Side-chain replacements in a nanobody directed at RsfS

The nanobody covered a largely hydrophobic face of a beta sheet on the bacterial ribosomal silencing factor RsfS, together with a neighbouring helix, a serine-containing loop and several acidic residues. All structures and effects on binding described here were inferred by computation, and none was measured.

Target sequence: MTRTKTETTPAPEPLLREEALARFAAAQVADNKGEDVVVLDVRGRSSVADFFVIGQGRSTRHVQGMVDKIQQALEARGARCLGVEGEAEGQWVLLDYDEVVVHLFYEPVRRFYDLEGLWREAPRLDLGTPGGAAAGD

Starting nanobody sequence: QVQLVESGGGLVQVGGSLRLSCVVSGSFFSVATIGWYRQAPGKRREMVADIRRDGTAKYAGSVKGRFTISRDNAKKTSYLQMNNVKPEDTGVYYCRLELFVDYWGQGTQVTVSS

The two are predicted to dock like this:
């Protein structure tokens, strides 16, 4: 089981990038009882990221409670969080993973800003069945 | 809730220099790409420069080598250093915060006189 790691040290699990990271982040939002999770492919449309992961919580406290759990899960897959914004209020929290930006909304705030409507031309990824943590659970 | 305020515009002689500032209030500055755009009378607004959060900058061909864009995340401010200005640089300069929703400032006039 033990391996030599002199030149390359593999992470315990594969490093996730781009689309695979976006899908994993979406699964983590769902696993933490986030609702209406979508992933927008904004490549060629946004200079900010390649993918937006968007979900909502039932309350500002629920949104705040998801943040640490999502960060821990993504860190375990080698993703580096560049920053978190909006956590103190829990109304619109942004987790910045460079090519993937995760948006967590308190539900009424999501409807007010209508981020998906602004980006309606962006393809949505097919996330399949709910509960991205089913594998391994 | 994001607001952008440009400053530093005015009159400048051909060959001179001018530094524009864009101060951003509100959230999400650190994630945004910051852009500077300009509009001359009778023309469409055009990109001048932008800078991503990692510091990578892009420039329009007409300003490359003469203008430098920068950002200071701690001050939530972007700067556009305009050197060796030309008459065609005359116009209203707008700051753009490129997020999930675009935010624009009201603009600052730059007039290049001979």
């Amino acid at each position: 089981m033990t391996r030599t790691k002199t030149e390359t040290t593999p992470a315990p699990e594969p490093l996730l990038r781009e689309e695979a990271l976006a899908r994993f982040a979406a699964a983590q939002v769902a696993d933490n009882k986030g609702e209406d999770v979508v992933v927008l492919d904004v490549r060629g449309r946004s200079s900010v990221a390649d993918f937006f992961v968007i979900g909502q919580g039932r309350s500002t406290r629920h949104v705040q409670g998801m943040v640490d759990k999502i960060q821990q899960a993504l860190e375990a897959r080698g993703a580096r969080c560049l920053g978190v914004e909006g956590e103190a209020e829990g109304q619109w929290v942004l987790l910045d993973y460079d090519e993937v930006v995760v948006h967590l909304f308190y539900e009424p705030v999501r409807r007010f800003y209508d981020l998906e409507g602004l980006w309606r031309e962006a393809p949505r990824l097919d996330l399949g069945t709910p509960g991205g943590a089913a594998a391994g659970d | 809730q994001v607001q952008l305020v440009e400053s530093g515009g005015g009159l400048v002689q051909v060959g001179g220099s001018l530094r524009l500032s864009c101060v951003v209030s509100g959230s999400f500055f650190s994630v945004a790409t910051i852009g500077w755009y300009r509009q001359a009378p009778g023309k469409r607004r055009e990109m001048v420069a932008d800078i991503r959060r990692d510091g990578t900058a892009k420039y329009a061909g007409s300003v490359k080598g003469r203008f430098t864009i920068s950002r200071d995340n701690a001050k939530k401010t972007s700067y556009l250093q305009m050197n060796n200005v030309k008459p065609e640089d005359t116009g209203v300069y707008y700051c753009r915060l490129e997020l999930f929703v675009d935010y624009w400032g009201q603009g600052t006039q730059v007039t290049v006189s001979s």

Residues were numbered sequentially along each chain, without an antibody numbering scheme. Each design was made from, and compared with, the best nanobody so far, termed the current lead.

The first design changed arginine 53 to proline in CDR2, and predicted affinity decreased. The arginine had formed salt bridges with target Asp96 and Asp98 and hydrogen bonds to the backbone of Val48 and Asp98. Proline can do neither, which probably explained the loss, although the variant could not be placed reliably on the target.

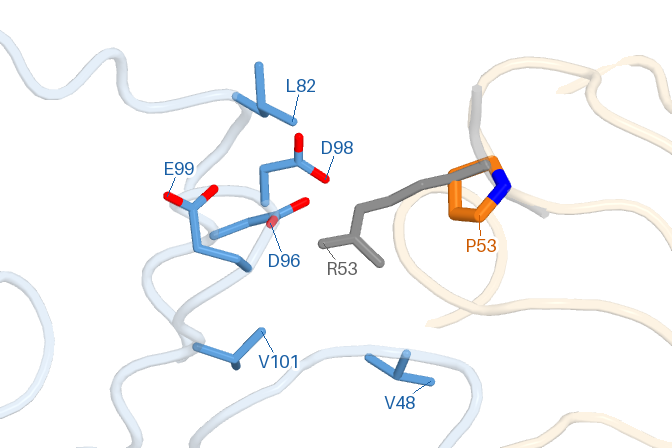
Arginine 53 to proline, overlaid on the earlier pose near target Val48, Asp96 and Asp98, with the old side chain gray, the new one orange and target residues blue. Each close-up shows one of several predicted models, with close polar atoms joined by dashes; the description keeps to bonds found in a majority of the models.

Changing serine 27 to arginine in CDR1 and aspartate 54 to serine in CDR2 increased predicted affinity. Position 27 went from grazing target Glu85 to grazing Gly86 and Trp92, while position 54 made no consistent contact in either form. The contacts did not explain the gain, though both replacements made the binder more positive, which may have suited the acidic surface. This design became the current lead.

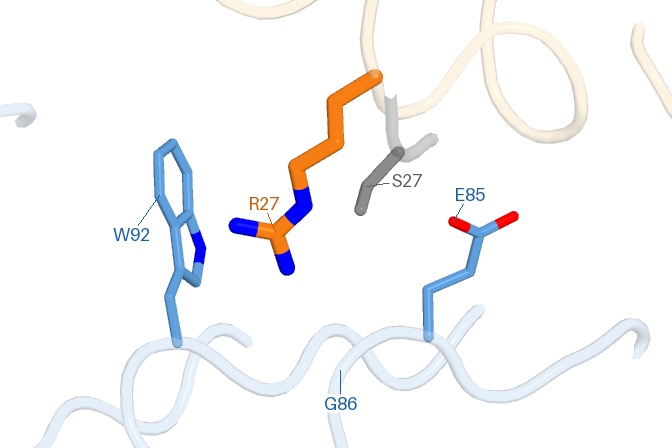
Serine 27 to arginine beside target Glu85, Gly86 and Trp92.

The next design combined valine 31 to phenylalanine in CDR1 with arginine 53 to glutamate, and predicted affinity decreased sharply. The valine had rested against target Leu94, and the arginine had paired with Asp96. No dependable binding mode emerged. Repulsion between the glutamate and the target's aspartates was plausible, but could not be separated from any effect of the phenylalanine.

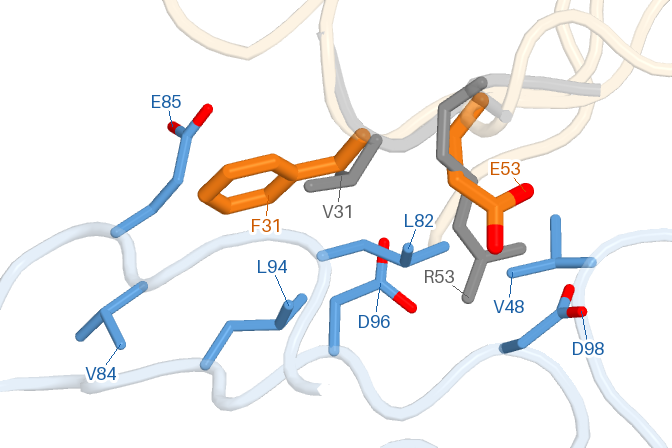
Valine 31 to phenylalanine and arginine 53 to glutamate, overlaid on the earlier pose near target Leu94, Asp96 and Asp98.

The single replacement of arginine 53 to histidine decreased predicted affinity. The variant's placement was again uncertain. Histidine is shorter and mostly neutral, so it presumably could not reproduce the salt bridge to target Asp96 and the hydrogen bonds to the nearby backbone.

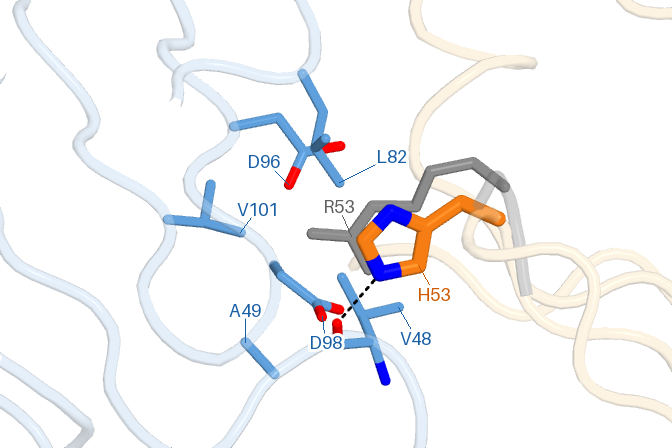
Arginine 53 to histidine with target Val48, Asp96 and Asp98.

In CDR3, leucine 99 to valine together with valine 101 to isoleucine produced a large increase in predicted affinity. Position 99 made only marginal contact before and after. Whereas binder Val101 had packed against target Leu118 alone, isoleucine also reached Trp92, Tyr113 and Leu115. Elsewhere, binder Phe100 gained contact with target Val48, while binder Phe28 lost its packing against target Glu85 and binder Glu98 lost a hydrogen bond to the target Ser47 backbone. Fuller coverage of the hydrophobic patch by the helix was a likely contributor, though neither replacement was tested alone here. Both were carried forward.

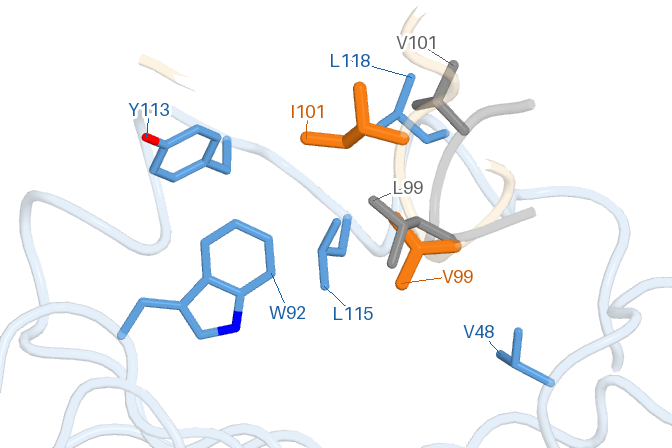
Leucine 99 to valine and valine 101 to isoleucine among target Val48, Trp92, Tyr113, Leu115 and Leu118.

When phenylalanine 100 was changed to leucine, also in CDR3, predicted affinity increased. Both residues contacted target Phe52, Trp92, His103 and Leu115 and formed a hydrogen bond from their backbone to Trp119. Leucine gave up target Val48, Leu94 and Val101 but gained packing against Ile54, Phe105 and Trp119, suggesting that a branched side chain fitted this hydrophobic site better than a flat ring. Binder Glu98 also gained hydrogen bonds to target Ser46 and Ser47, and binder Val31 gained contact with target Leu94. The leucine was retained.

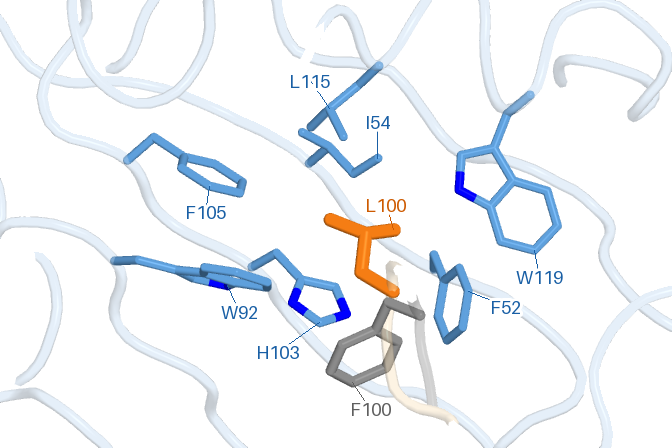
Phenylalanine 100 to leucine with target Phe52, Ile54, Trp92, His103, Phe105, Leu115 and Trp119.

Two CDR1 replacements, phenylalanine 28 to histidine and threonine 33 to histidine, greatly decreased predicted affinity. The contacts changed little for so large an effect. Binder His28 still lay against target Trp92 and Leu94 and also contacted Glu85. Binder His33 kept a hydrogen bond to target Ser47 but lacked the threonine's second bond, to that residue's backbone. This loss, or a polar ring on a hydrophobic surface, may have contributed.

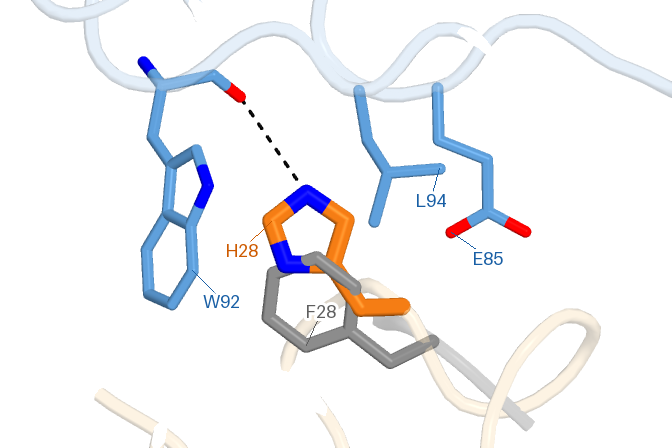
Phenylalanine 28 to histidine beside target Glu85, Trp92 and Leu94.

Reverting arginine 27 to serine and valine 99 to leucine left predicted affinity essentially unchanged. In the current lead, the arginine formed hydrogen bonds to the backbone of target Glu85 and Trp92, which serine lost. The leucine, however, packed against target Val48, Leu94 and His103, which valine had only brushed. Binder Ile101 regained contact with target Leu115, while binder Thr33 and Glu98 lost some contacts with the serine-containing loop. Gains and losses may have cancelled, and the current lead was kept.

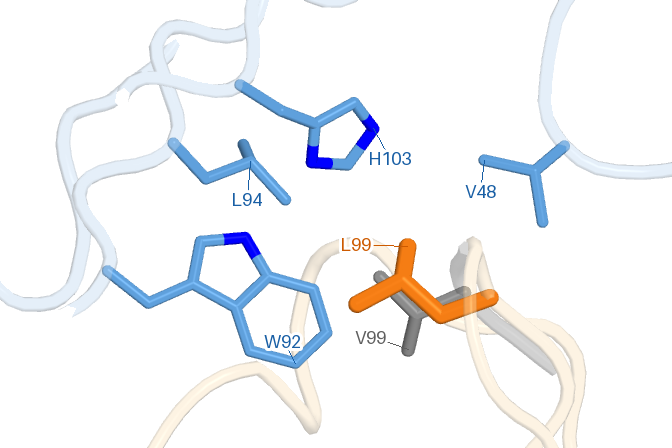
Valine 99 to leucine near target Val48, Trp92, Leu94 and His103.

With arginine 52 changed to tyrosine in CDR2 and isoleucine 101 to glutamate, predicted affinity decreased steeply. The arginine's hydrogen bond to the backbone of target Ser47 gave way to a glancing contact. The glutamate scarcely reached target Tyr113 and Leu118 and lost Trp92 altogether. A charged group was probably ill suited to that nonpolar patch, but either replacement could have driven the result.

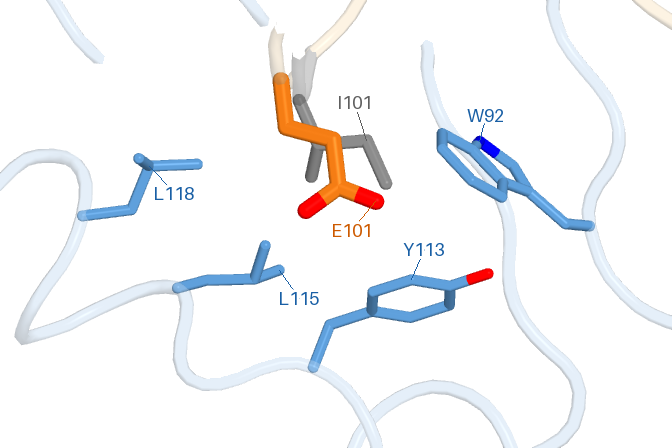
Isoleucine 101 to glutamate with target Trp92, Tyr113, Leu115 and Leu118.

A design changing valine 31 to tyrosine increased predicted affinity. Valine had touched only target Leu94, whereas tyrosine extended across Gly83, Glu85, Leu94 and Asp96. An aromatic ring with a polar tip appeared to suit this partly hydrophobic, partly acidic stretch of the sheet, even though binder Thr33 lost its hydrogen bond to the target Ser47 backbone. This design became the current lead.

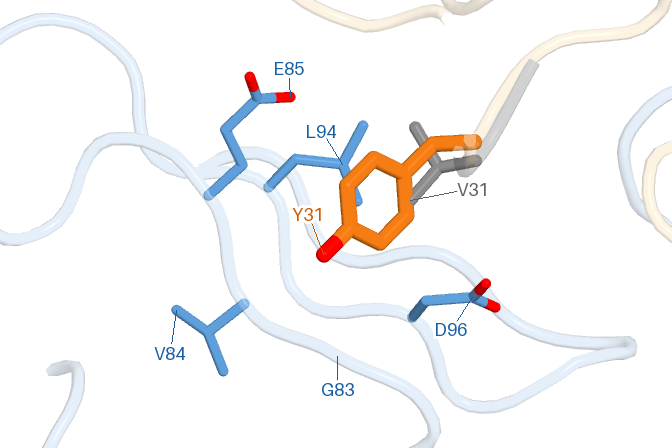
Valine 31 to tyrosine beside target Gly83, Glu85, Leu94 and Asp96.

Changing phenylalanine 28 to threonine caused a large decrease in predicted affinity. The residue's backbone hydrogen bond to target Glu85 survived, but its packing against Trp92 and Leu94 disappeared. A new contact between binder Arg27 and target Glu85 evidently did not compensate, implying that the large nonpolar ring was an important anchor.

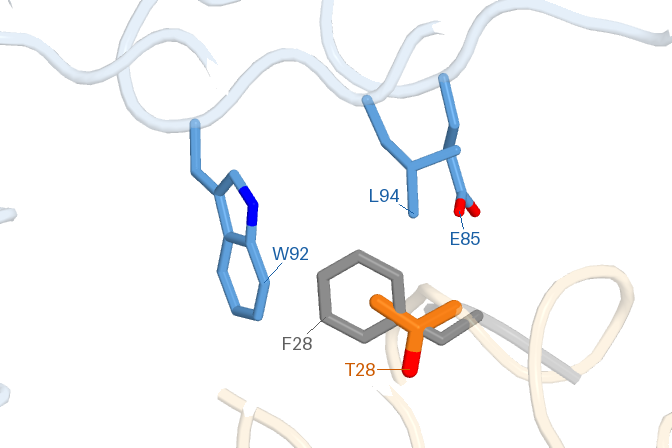
Phenylalanine 28 to threonine with target Glu85, Trp92 and Leu94.

After tyrosine 31 was changed to arginine, predicted affinity decreased. The new arginine formed a salt bridge with target Asp96 and hydrogen bonds to the backbone of Val48 and Asp98, but gave up packing against Gly83 and Glu85. Binder Arg53 lost those same backbone bonds, although it gained a salt bridge to target Asp98, and binder Ser30 and Thr33 each gained a hydrogen bond. The two arginines seemed to compete for one site, so some of the new contacts merely replaced existing ones.

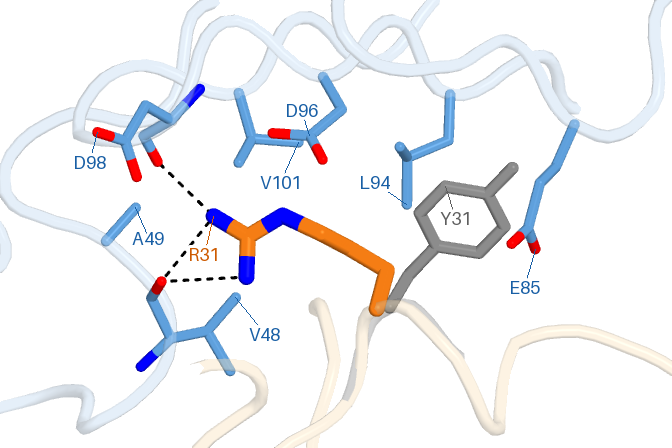
Tyrosine 31 to arginine near target Val48, Leu94, Asp96 and Asp98.

The CDR3 replacement of glutamate 98 to histidine made no appreciable difference to predicted affinity. Glutamate had formed hydrogen bonds to target Ser46 and Ser47 and leaned on Val48. Histidine kept the Ser46 bond and the Val48 contact, and exchanged the Ser47 bonds for packing against Ser46 and Trp119. The trade was apparently even, and the glutamate was kept.

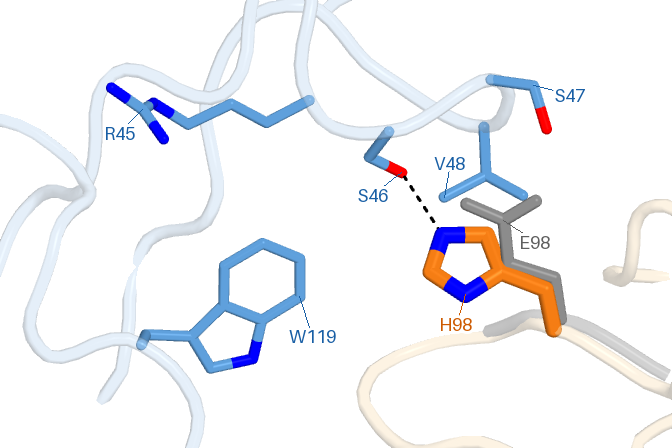
Glutamate 98 to histidine with target Ser46, Ser47, Val48 and Trp119.

Pairing leucine 100 to arginine with isoleucine 101 to leucine strongly decreased predicted affinity. The previous residues had covered much of the target's hydrophobic surface, from Phe52 and Ile54 to Leu118 and Trp119, and the variant yielded no trustworthy model of the complex. The cost of burying a charge at position 100 was a reasonable explanation, though its effect was not isolated.

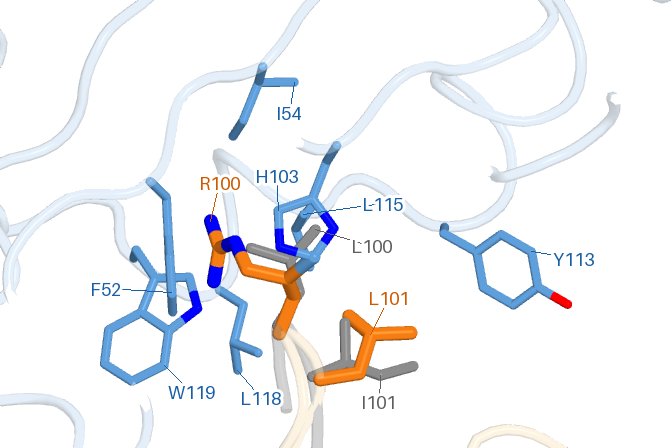
Leucine 100 to arginine and isoleucine 101 to leucine among target Phe52, Ile54, Tyr113, Leu115, Leu118 and Trp119.

Changing isoleucine 101 to tyrosine decreased predicted affinity. Isoleucine had contacted target Trp92, Tyr113 and Leu118, but tyrosine retained only Tyr113. Its longer, flatter side chain probably could not settle among all three.

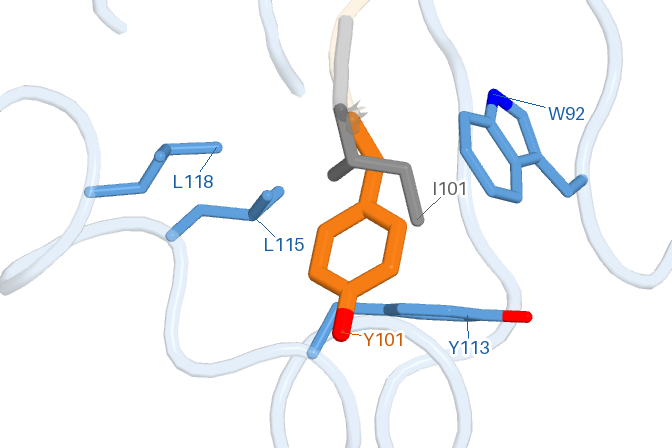
Isoleucine 101 to tyrosine beside target Trp92, Tyr113, Leu115 and Leu118.

The best design overall carried serine 27 to arginine, valine 31 to tyrosine, aspartate 54 to serine, leucine 99 to valine, phenylalanine 100 to leucine and valine 101 to isoleucine. Its predicted affinity was far higher than that of the starting nanobody, and its interface was modelled with confidence.

Final nanobody sequence: QVQLVESGGGLVQVGGSLRLSCVVSGRFFSYATIGWYRQAPGKRREMVADIRRSGTAKYAGSVKGRFTISRDNAKKTSYLQMNNVKPEDTGVYYCRLEVLIDYWGQGTQVTVSS

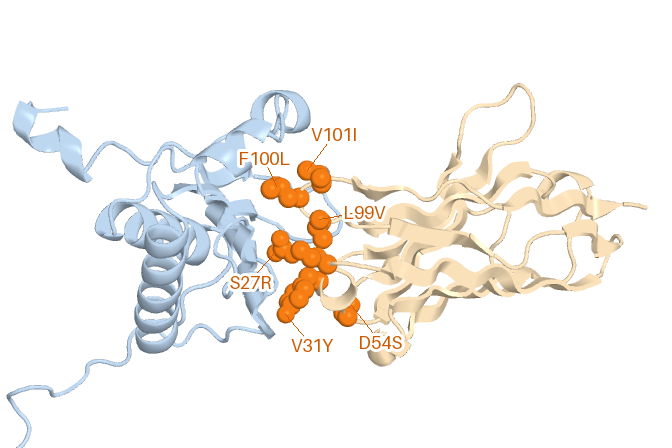
The final complex, with RsfS pale blue, the nanobody pale orange and side chains that differ from the start as orange spheres.

Taken together, the predictions favored three hydrophobic anchors on the binder: leucine at 100 between the target's sheet and helix, isoleucine at 101 against target Trp92, Tyr113 and Leu118, and phenylalanine at 28 over target Trp92 and Leu94. At the acidic edge, they favored tyrosine at 31 lying across the sheet and arginine at 53 paired with target Asp96. Binder Thr33, Arg52 and Glu98 supplied hydrogen bonds around target Ser47. Histidine was tolerated at binder position 98, as was the joint reversion of 27 and 99. The predictions disfavored removing the arginine at 53, adding a second one at 31, and placing a small polar residue at 28 or tyrosine at 101. They also argued against charges at 100 and 101, although that evidence came only from paired replacements.